A histidine on one of the target's helices, flanked in sequence by a threonine and a leucine, marks the site explored here. The target is a PRD domain protein from Clostridia, possibly one domain of a longer chain, and the binder is a nanobody. All structures and effects are computed, and none was measured by experiment.

Target sequence: MDINNRIKILYDGGVIDGKVRDLALKTAAWLSQMGINVEDEKGNMFITHLAMSFQRIKDGNTVEALEDFIIDELQNNKNYPKAQDFIDFIEKEGKIKLPESEKGYILLHICSLMEKEC

Starting nanobody: QVQLQESGGGLVQAGGSLRLSCKASGITFSNKLMTWYRQAPGKERELVALISPSGNNSTVDSVKGRFTISRDNVQNTVYLEMNNLKPEDTAVYYCNAGVDVRFPDYWGQGTQVTVSS

Backbone model:
């Protein structure tokens, strides 16, 4: 599905507000620019999950920190530097500071998605 | 063990109505974004409707005004009320449950909806 239409459906459905919609649109564009397919089912679902995370964080419903062994797995992932660029983009464009626990979950998911892009 | 079980599919004539149900077990249903997808033969699976944990919902333009999604967080069930059915609505309908980047999505096995002219 066209990713912009997917994000519109989330906004129209009241799943996300206008600020989260705008950040999700910019994030999808950034991923597409980096060669990550956001138009297939997996890409559509990643953006949906990311938008839901943004809305939950914005609402103040943050999660517990990652376990230390999971943090170590992330740091040993070959895509970790690229995944950090993604976090930096989100924080810059959203004018937000993601809690460390939330960064960990986002990093885990995007590293996994980057491994599937050959 | 997570299970999503769709039901309520079947054969119906054009202009008719069906109500699909998807009962969830083994998950915290109340915090899930619930989504209906459909897949017609030879086509990619497509979004139909979604409903947030709080009950806010949306449908794609092709079914707007004909399909209504709802949920019952006590019965752990999401519904798709389908009215004024058309032959192009013929598909296997799938239920999906998701939260955010922390968790994988769950899929049901699907229920067949067939709309004859």
């Amino acid at each position: 599905m066209d990713i912009n239409n997917r994000i519109k459906i989330l906004y129209d459905g009241g799943v996300i507000d206008g600020k989260v919609r705008d950040l999700a649109l910019k994030t999808a564009a950034w991923l597409s620019q980096m060669g990550i397919n956001v138009e297939d089912e997996k890409g559509n679902m990643f953006i949906t999950h990311l938008a839901m995370s943004f809305q939950r964080i914005k609402d103040g419903n943050t999660v517990e920190a990652l376990e230390d062994f999971i943090i170590d797995e992330l740091q040993n992932n070959k895509n970790y530097p690229k995944a950090q660029d993604f976090i930096d983009f989100i924080e810059k464009e959203g004018k937000i500071k993601l809690p460390e626990s939330e960064k960990g979950y986002i990093l885990l998911h995007i590293c996994s998605l980057m491994e599937k892009e050959c | 063990q997570v299970q999503l079980q769709e039901s309520g599919g079947g054969l119906v004539q054009a202009g008719g109505s069906l109500r699909l149900s998807c009962k969830a077990s083994g998950i915290t249903f109340s915090n899930k974004l619930m989504t209906w997808y459909r897949q017609a033969p030879g086509k990619e699976r497509e979004l139909v409707a979604l409903i947030s944990p709080s009950g806010n919902n949306s449908t794609v333009d092709s079914v707007k005004g004909r399909f209504t999604i709802s949920r019952d967080n006590v019965q752990n069930t999401v519904y798709l009320e389908m009215n004024n059915l058309k032959p192009e609505d013929t598909a296997v309908y799938y239920c999906n449950a998701g939260v955010d980047v922390r968790f994988p999505d769950y899929w049901g096995q699907g229920t067949q909806v067939t709309v004859s002219s």

Residues are numbered sequentially along each chain, without an antibody numbering scheme. At the start, the nanobody's CDR3 lies against target H49, while CDR2 meets target I9, G13 and G14. Each round edits the best design so far, the parent, and is compared with it.

How do V101P and F103W in CDR3 affect predicted binding strength? It falls sharply. In the parent, V101 nestles among target H49, L50, Y105, I106 and H109, its backbone hydrogen bonding to target S53 and H109, while F103 only grazes target H49. The variant yields no reliable complex. Proline restricts the backbone and lacks an amide hydrogen, which may disrupt this arrangement, though tryptophan could also contribute.

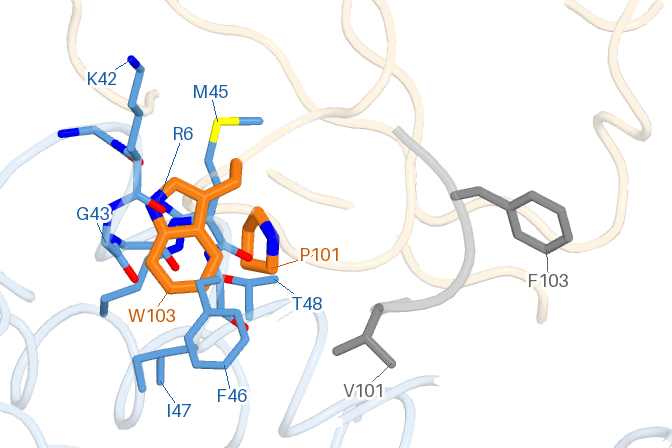
V101P and F103W laid onto the parent's pose near target M45, F46 and T48, with old side chains gray, new ones orange and target residues blue. These views use one predicted model apiece and draw its polar contacts as dashes; the text follows the consensus of the predictions, so the two can differ.

What happens to binding when V101P comes with N56G in CDR2? It is predicted to deteriorate. The nanobody docks differently: P101 rests on target L66, away from valine's pocket, and G56 gives up asparagine's contact with target G14. Both proline variants lose the original pose, suggesting that proline suits this position poorly.

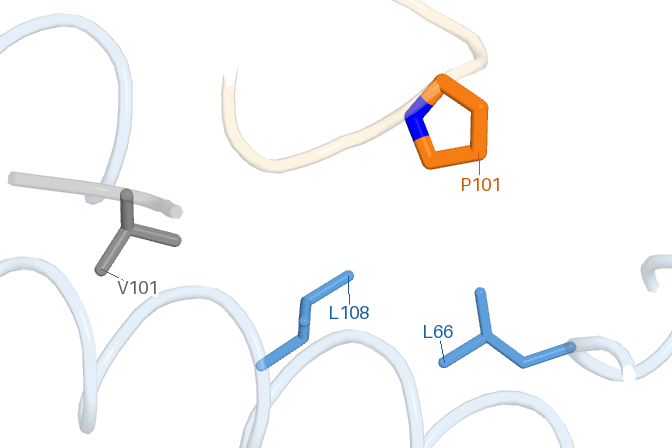
V101P near target L66 and L108, with the parent laid onto the new pose.

Would D100N and D105R in CDR3 mature affinity? No, predicted affinity erodes severely, and no dependable pose emerges. D100 forms a salt bridge with target R56, which neutral asparagine cannot keep. D105 hydrogen bonds to target H49, where arginine brings extra length and the opposite charge. Either loss could matter.

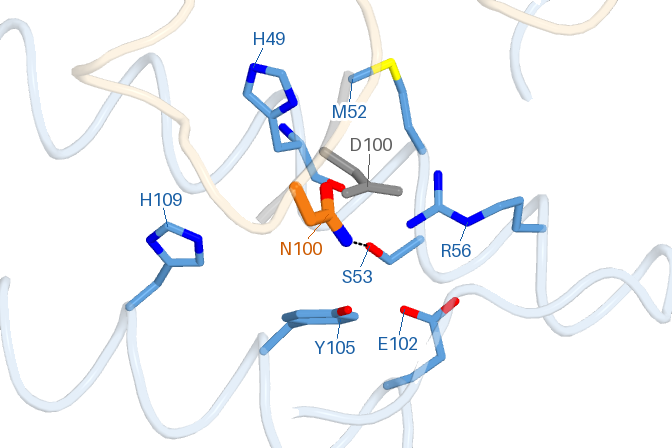
D100N near target H49, S53 and R56.

What is the impact of L50S and N57I in CDR2? Computed binding strength drops steeply, with no settled complex. The nanobody's L50 covers target I9, a hydrophobic contact that small, polar serine would struggle to replace. N57 bonds to target G13 backbone to backbone, which isoleucine could in principle preserve, so the leucine is the likelier loss.

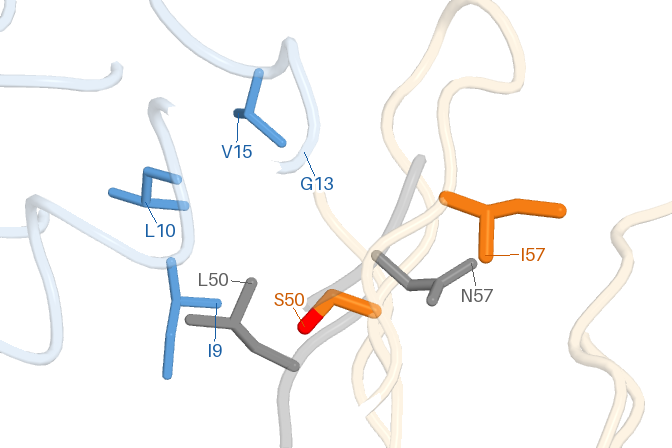
L50S and N57I near target I9, L10 and G13.

How does binding respond to L33V in CDR1 and V99I in CDR3? It is expected to worsen. V33 keeps leucine's contact with target M52 and adds target V15, while position 99 still only brushes that methionine. The nanobody's S58 gains target D12, but framework W107 leaves target M45. These mixed changes do not clearly explain the decline.

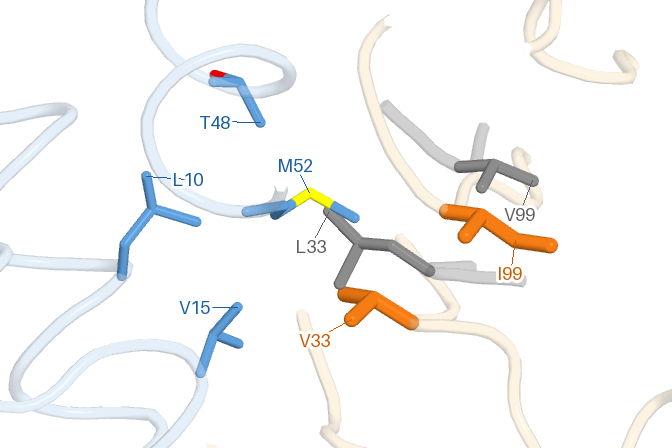
L33V and V99I near target V15, T48 and M52.

Do L33I and the CDR3 edit R102K count as affinity-maturing? No, predicted affinity is much lower, and the model cannot place the nanobody reliably. L33 lies against target M52, and R102 against target V63 and Y105, close to the like charge of target R56. Both edits preserve general chemistry, so side-chain shape may matter at one or both positions.

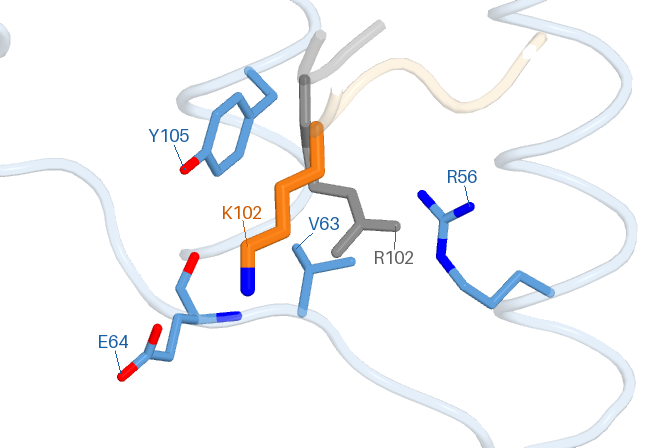
R102K near target R56, V63, E64 and Y105.

What do N96L and R102Y in CDR3 do to binding strength? They greatly reduce it in the prediction, leaving no trustworthy pose. N96 hardly reaches target M45. Tyrosine removes the positive charge near target R56, but any relief from repulsion fails to rescue the pair.

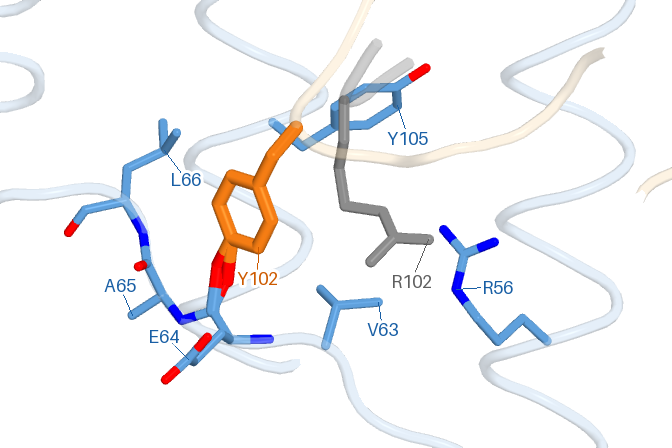
R102Y near target R56, E64, L66 and Y105.

What happens when the nanobody carries D100T and R102K? Modelled binding deteriorates badly, again without a stable placement. Threonine cannot form aspartate's salt bridge to target R56, and lysine lacks arginine's flat, hydrogen-bonding tip. Their effects cannot be separated.

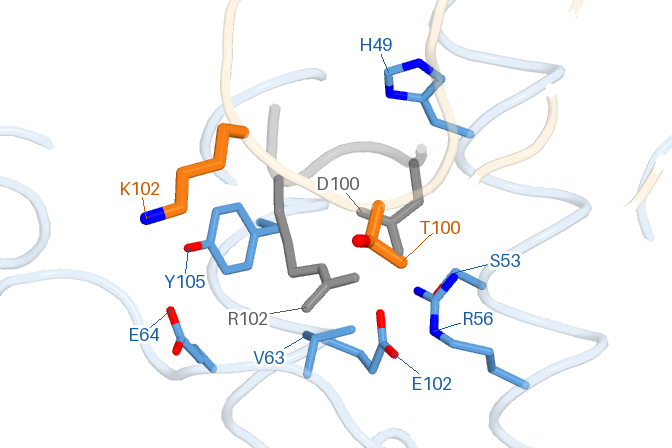
D100T and R102K near target S53, R56, E64 and Y105.

Would S58A in CDR2 and P104I in CDR3 mature affinity? Yes, predicted affinity rises, and this design becomes the parent. A58 settles against target I9, which serine only skimmed. The nanobody's L50 gains target L10, its S52 gains target V15, and its N56 hydrogen bonds to the backbone of target G14.

I104 merely grazes target H49, yet CDR3 rearranges: V101 moves to target V63, and F103 takes over the pocket, contacting target F46, H49, L50, Y105 and H109. Removing proline may free the loop to do this, although neither edit is tested alone.

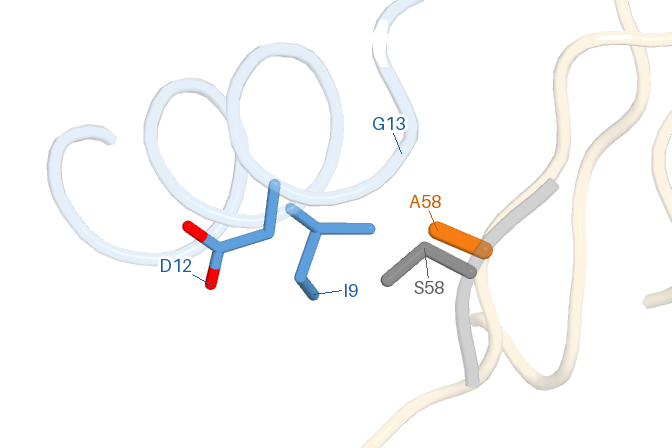
S58A near target I9, D12 and G13.

How do V101M and F103N change binding strength? The prediction is a large decrease. N103 makes no lasting target contact, and in a shifted pose M101 reaches target H49, Y105 and H109. The nanobody's D105 also loses its hydrogen bond to target H49. Methionine apparently cannot make up for the aromatic ring leaving the pocket.

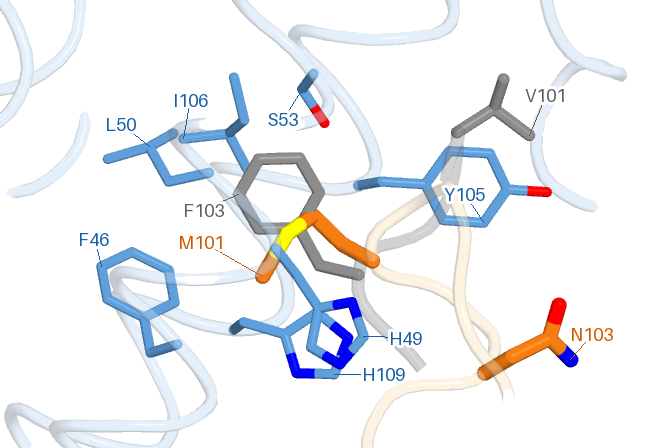
V101M and F103N near target F46, H49, Y105 and H109, with the parent laid onto the new pose.

What becomes of binding with V99Y and D105E in CDR3? It is predicted to weaken. Where valine scarcely met the target, Y99 hydrogen bonds to target R6 and lies against target M45, T48, H49 and M52. E105 retains aspartate's contacts. The interface looks richer, so the contacts do not account for the result.

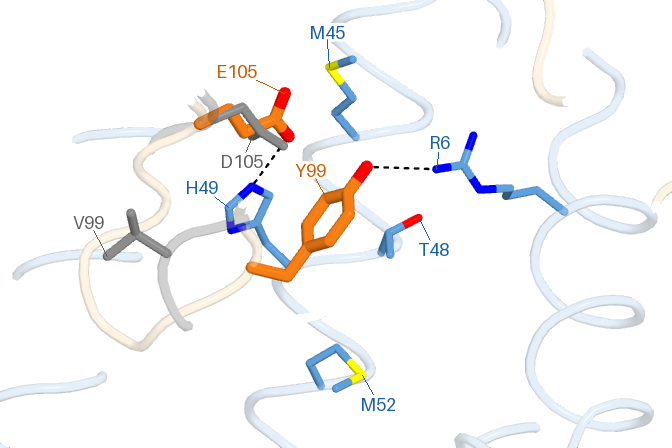
V99Y and D105E near target R6, M45 and H49, with the parent laid onto the new pose.

Are S52W and N57S in CDR2 affinity-maturing? No, computed affinity falls a long way, and no credible complex forms. S52 sits against target V15, where tryptophan may be too bulky. Serine at 57 could in principle keep the backbone bond to target G13, making crowding at 52 the more plausible cause.

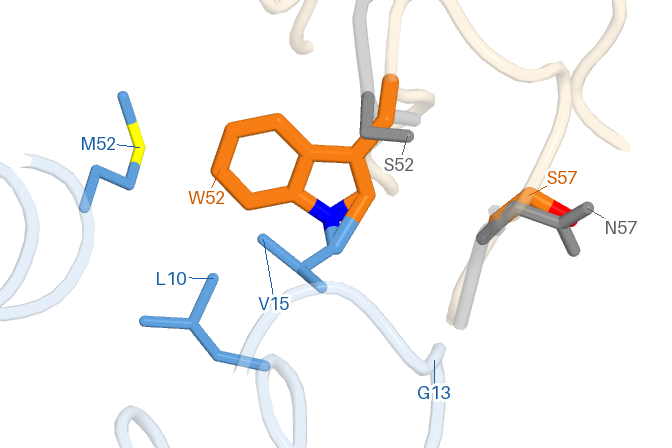
S52W and N57S near target G13, V15 and M52.

What impact do L33R and F103K have? Predicted binding strength decreases greatly, with the pose left unresolved. L33 only lightly meets target V15 and T48, whereas F103 fills the pocket beside target F46 and L50. Lysine would probably pay heavily to bury its charge there, and arginine adds another charge near nonpolar surface.

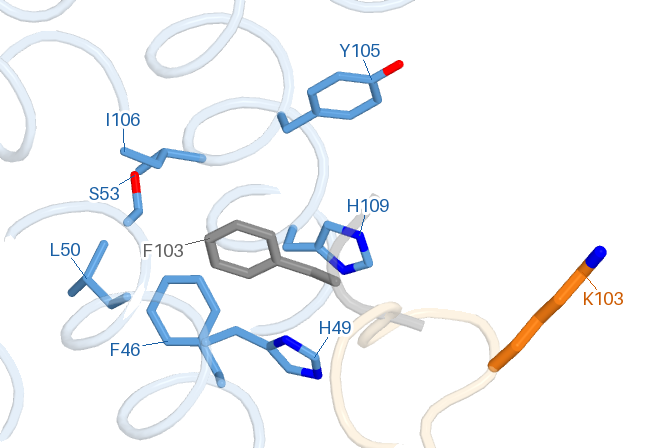
F103K laid onto the parent's pose near target F46, L50, Y105 and H109.

What happens to binding with G98A and F103W in CDR3? It is predicted to improve, making this the new parent. W103 keeps all of phenylalanine's partners and also reaches target I106. A98 barely meets the target but may steady the loop. The nanobody's L33 gains target V15 and A58 gains target D12, while its S52 and N56 lose their contacts. Fuller pocket filling is a plausible explanation, though the edits share the credit. Tryptophan's earlier showing came alongside P101, on a parent whose valine occupied this pocket.

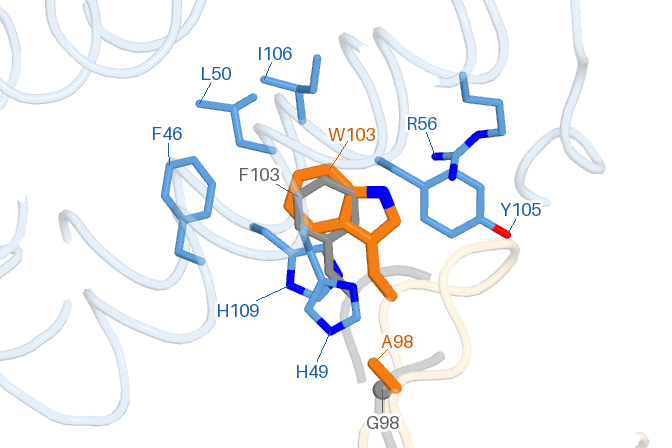
F103W and G98A near target F46, H49, I106 and H109.

Would D100W and W103M mature affinity? No, predicted affinity erodes heavily. The pose shifts so that W100 enters the pocket, while M103 moves to target L108 and H109. The salt bridge to target R56 disappears, and the nanobody's L47 and L50 both leave target I9. Filling the pocket seems insufficient when other anchors are lost.

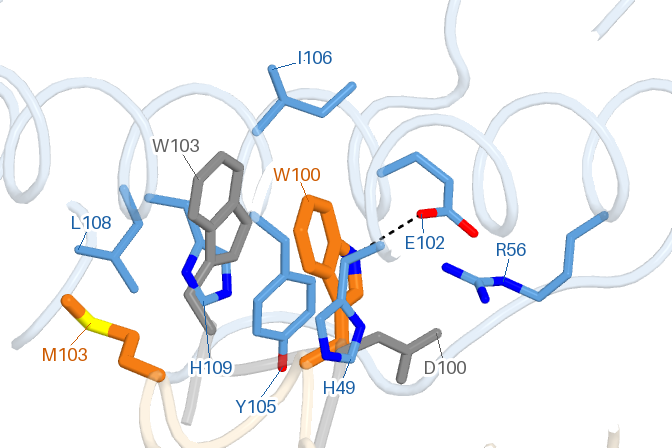
W103M and D100W near target H49, R56, I106 and H109, with the parent laid onto the new pose.

How do N56D and N57V in CDR2 affect binding strength? It is essentially unchanged in the prediction, and the parent stays. Before and after, these positions only skim target D12, G13 and G14, though A58 regains target I9. Such loose contact probably leaves room for different chemistry.

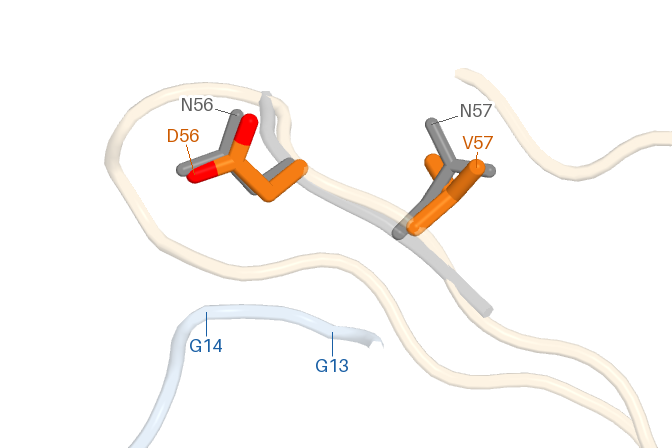
N56D and N57V near target G13 and G14.

What happens with R102L and I104P in CDR3? Binding is expected to deteriorate greatly, and no convincing pose remains. In this parent, R102 forms a salt bridge with target E64, which leucine cannot make. Restoring proline beside W103 may also hinder the loop shape that seats it in the pocket.

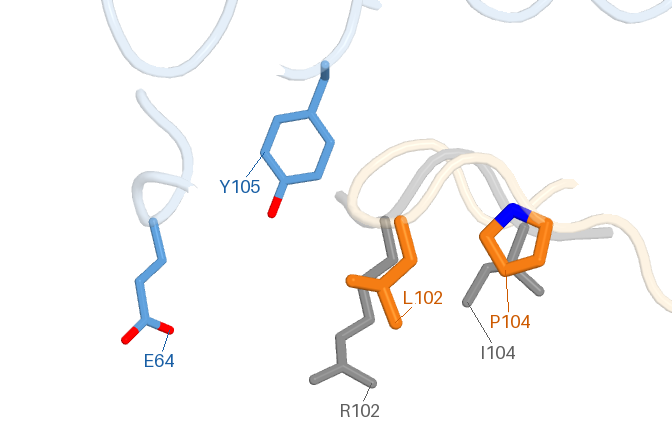
R102L and I104P near target E64 and Y105.

Would N56S and N57I mature affinity? No, predicted affinity stays flat, and the parent is kept. S56 brushes target G13, I57 remains at the edge of target D12 and G13, and A58 again picks up target I9. Tolerance of isoleucine here supports suspecting L50S in the earlier pairing, although the parent differs.

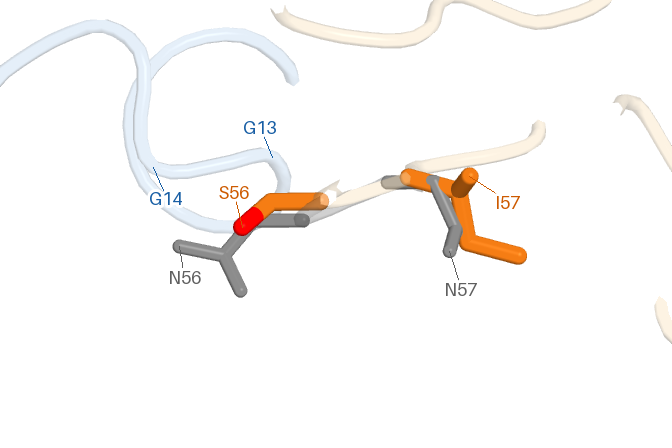
N57I and N56S near target G13 and G14.

The best design carries S58A, G98A, F103W and P104I. Its modelled interface is confident, and it is predicted to bind far better than the starting nanobody.

Best design: QVQLQESGGGLVQAGGSLRLSCKASGITFSNKLMTWYRQAPGKERELVALISPSGNNATVDSVKGRFTISRDNVQNTVYLEMNNLKPEDTAVYYCNAAVDVRWIDYWGQGTQVTVSS

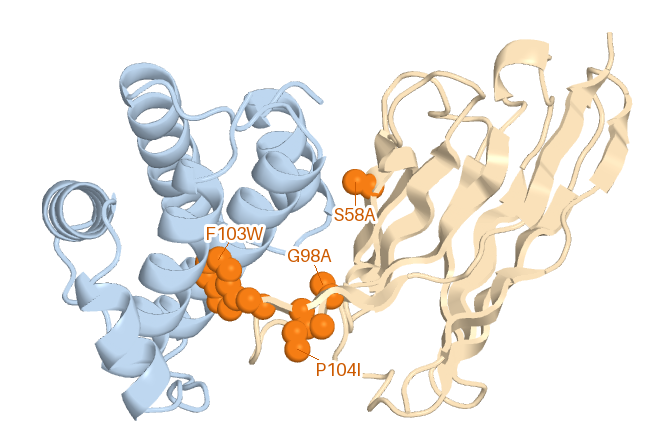
The final complex, with the target pale blue, the nanobody pale orange and side chains that differ from the start as orange spheres.

The predictions favor a large aromatic side chain at nanobody position 103, filling the pocket of target F46, H49, L50, Y105, I106 and H109. Around it, they favor D100 pairing with target R56, R102 pairing with target E64, and D105 hydrogen bonding to target H49. The nanobody's L47 and L50 cover target I9, and its L33 meets target V15. Framework Y37 and R45, never edited, engage target R6 and E41 respectively. Alanines at 58 and 98 and isoleucine at 104 accompany the gains, while positions 56 and 57 tolerate variety in the best design.

Because all edits come in pairs, the warnings are inferences. The predictions disfavor polar or charged residues in the pocket, proline at 101 or 104, bulk at 52, and replacing the nanobody's L33, L50 or charged CDR3 anchors, even with similar residues.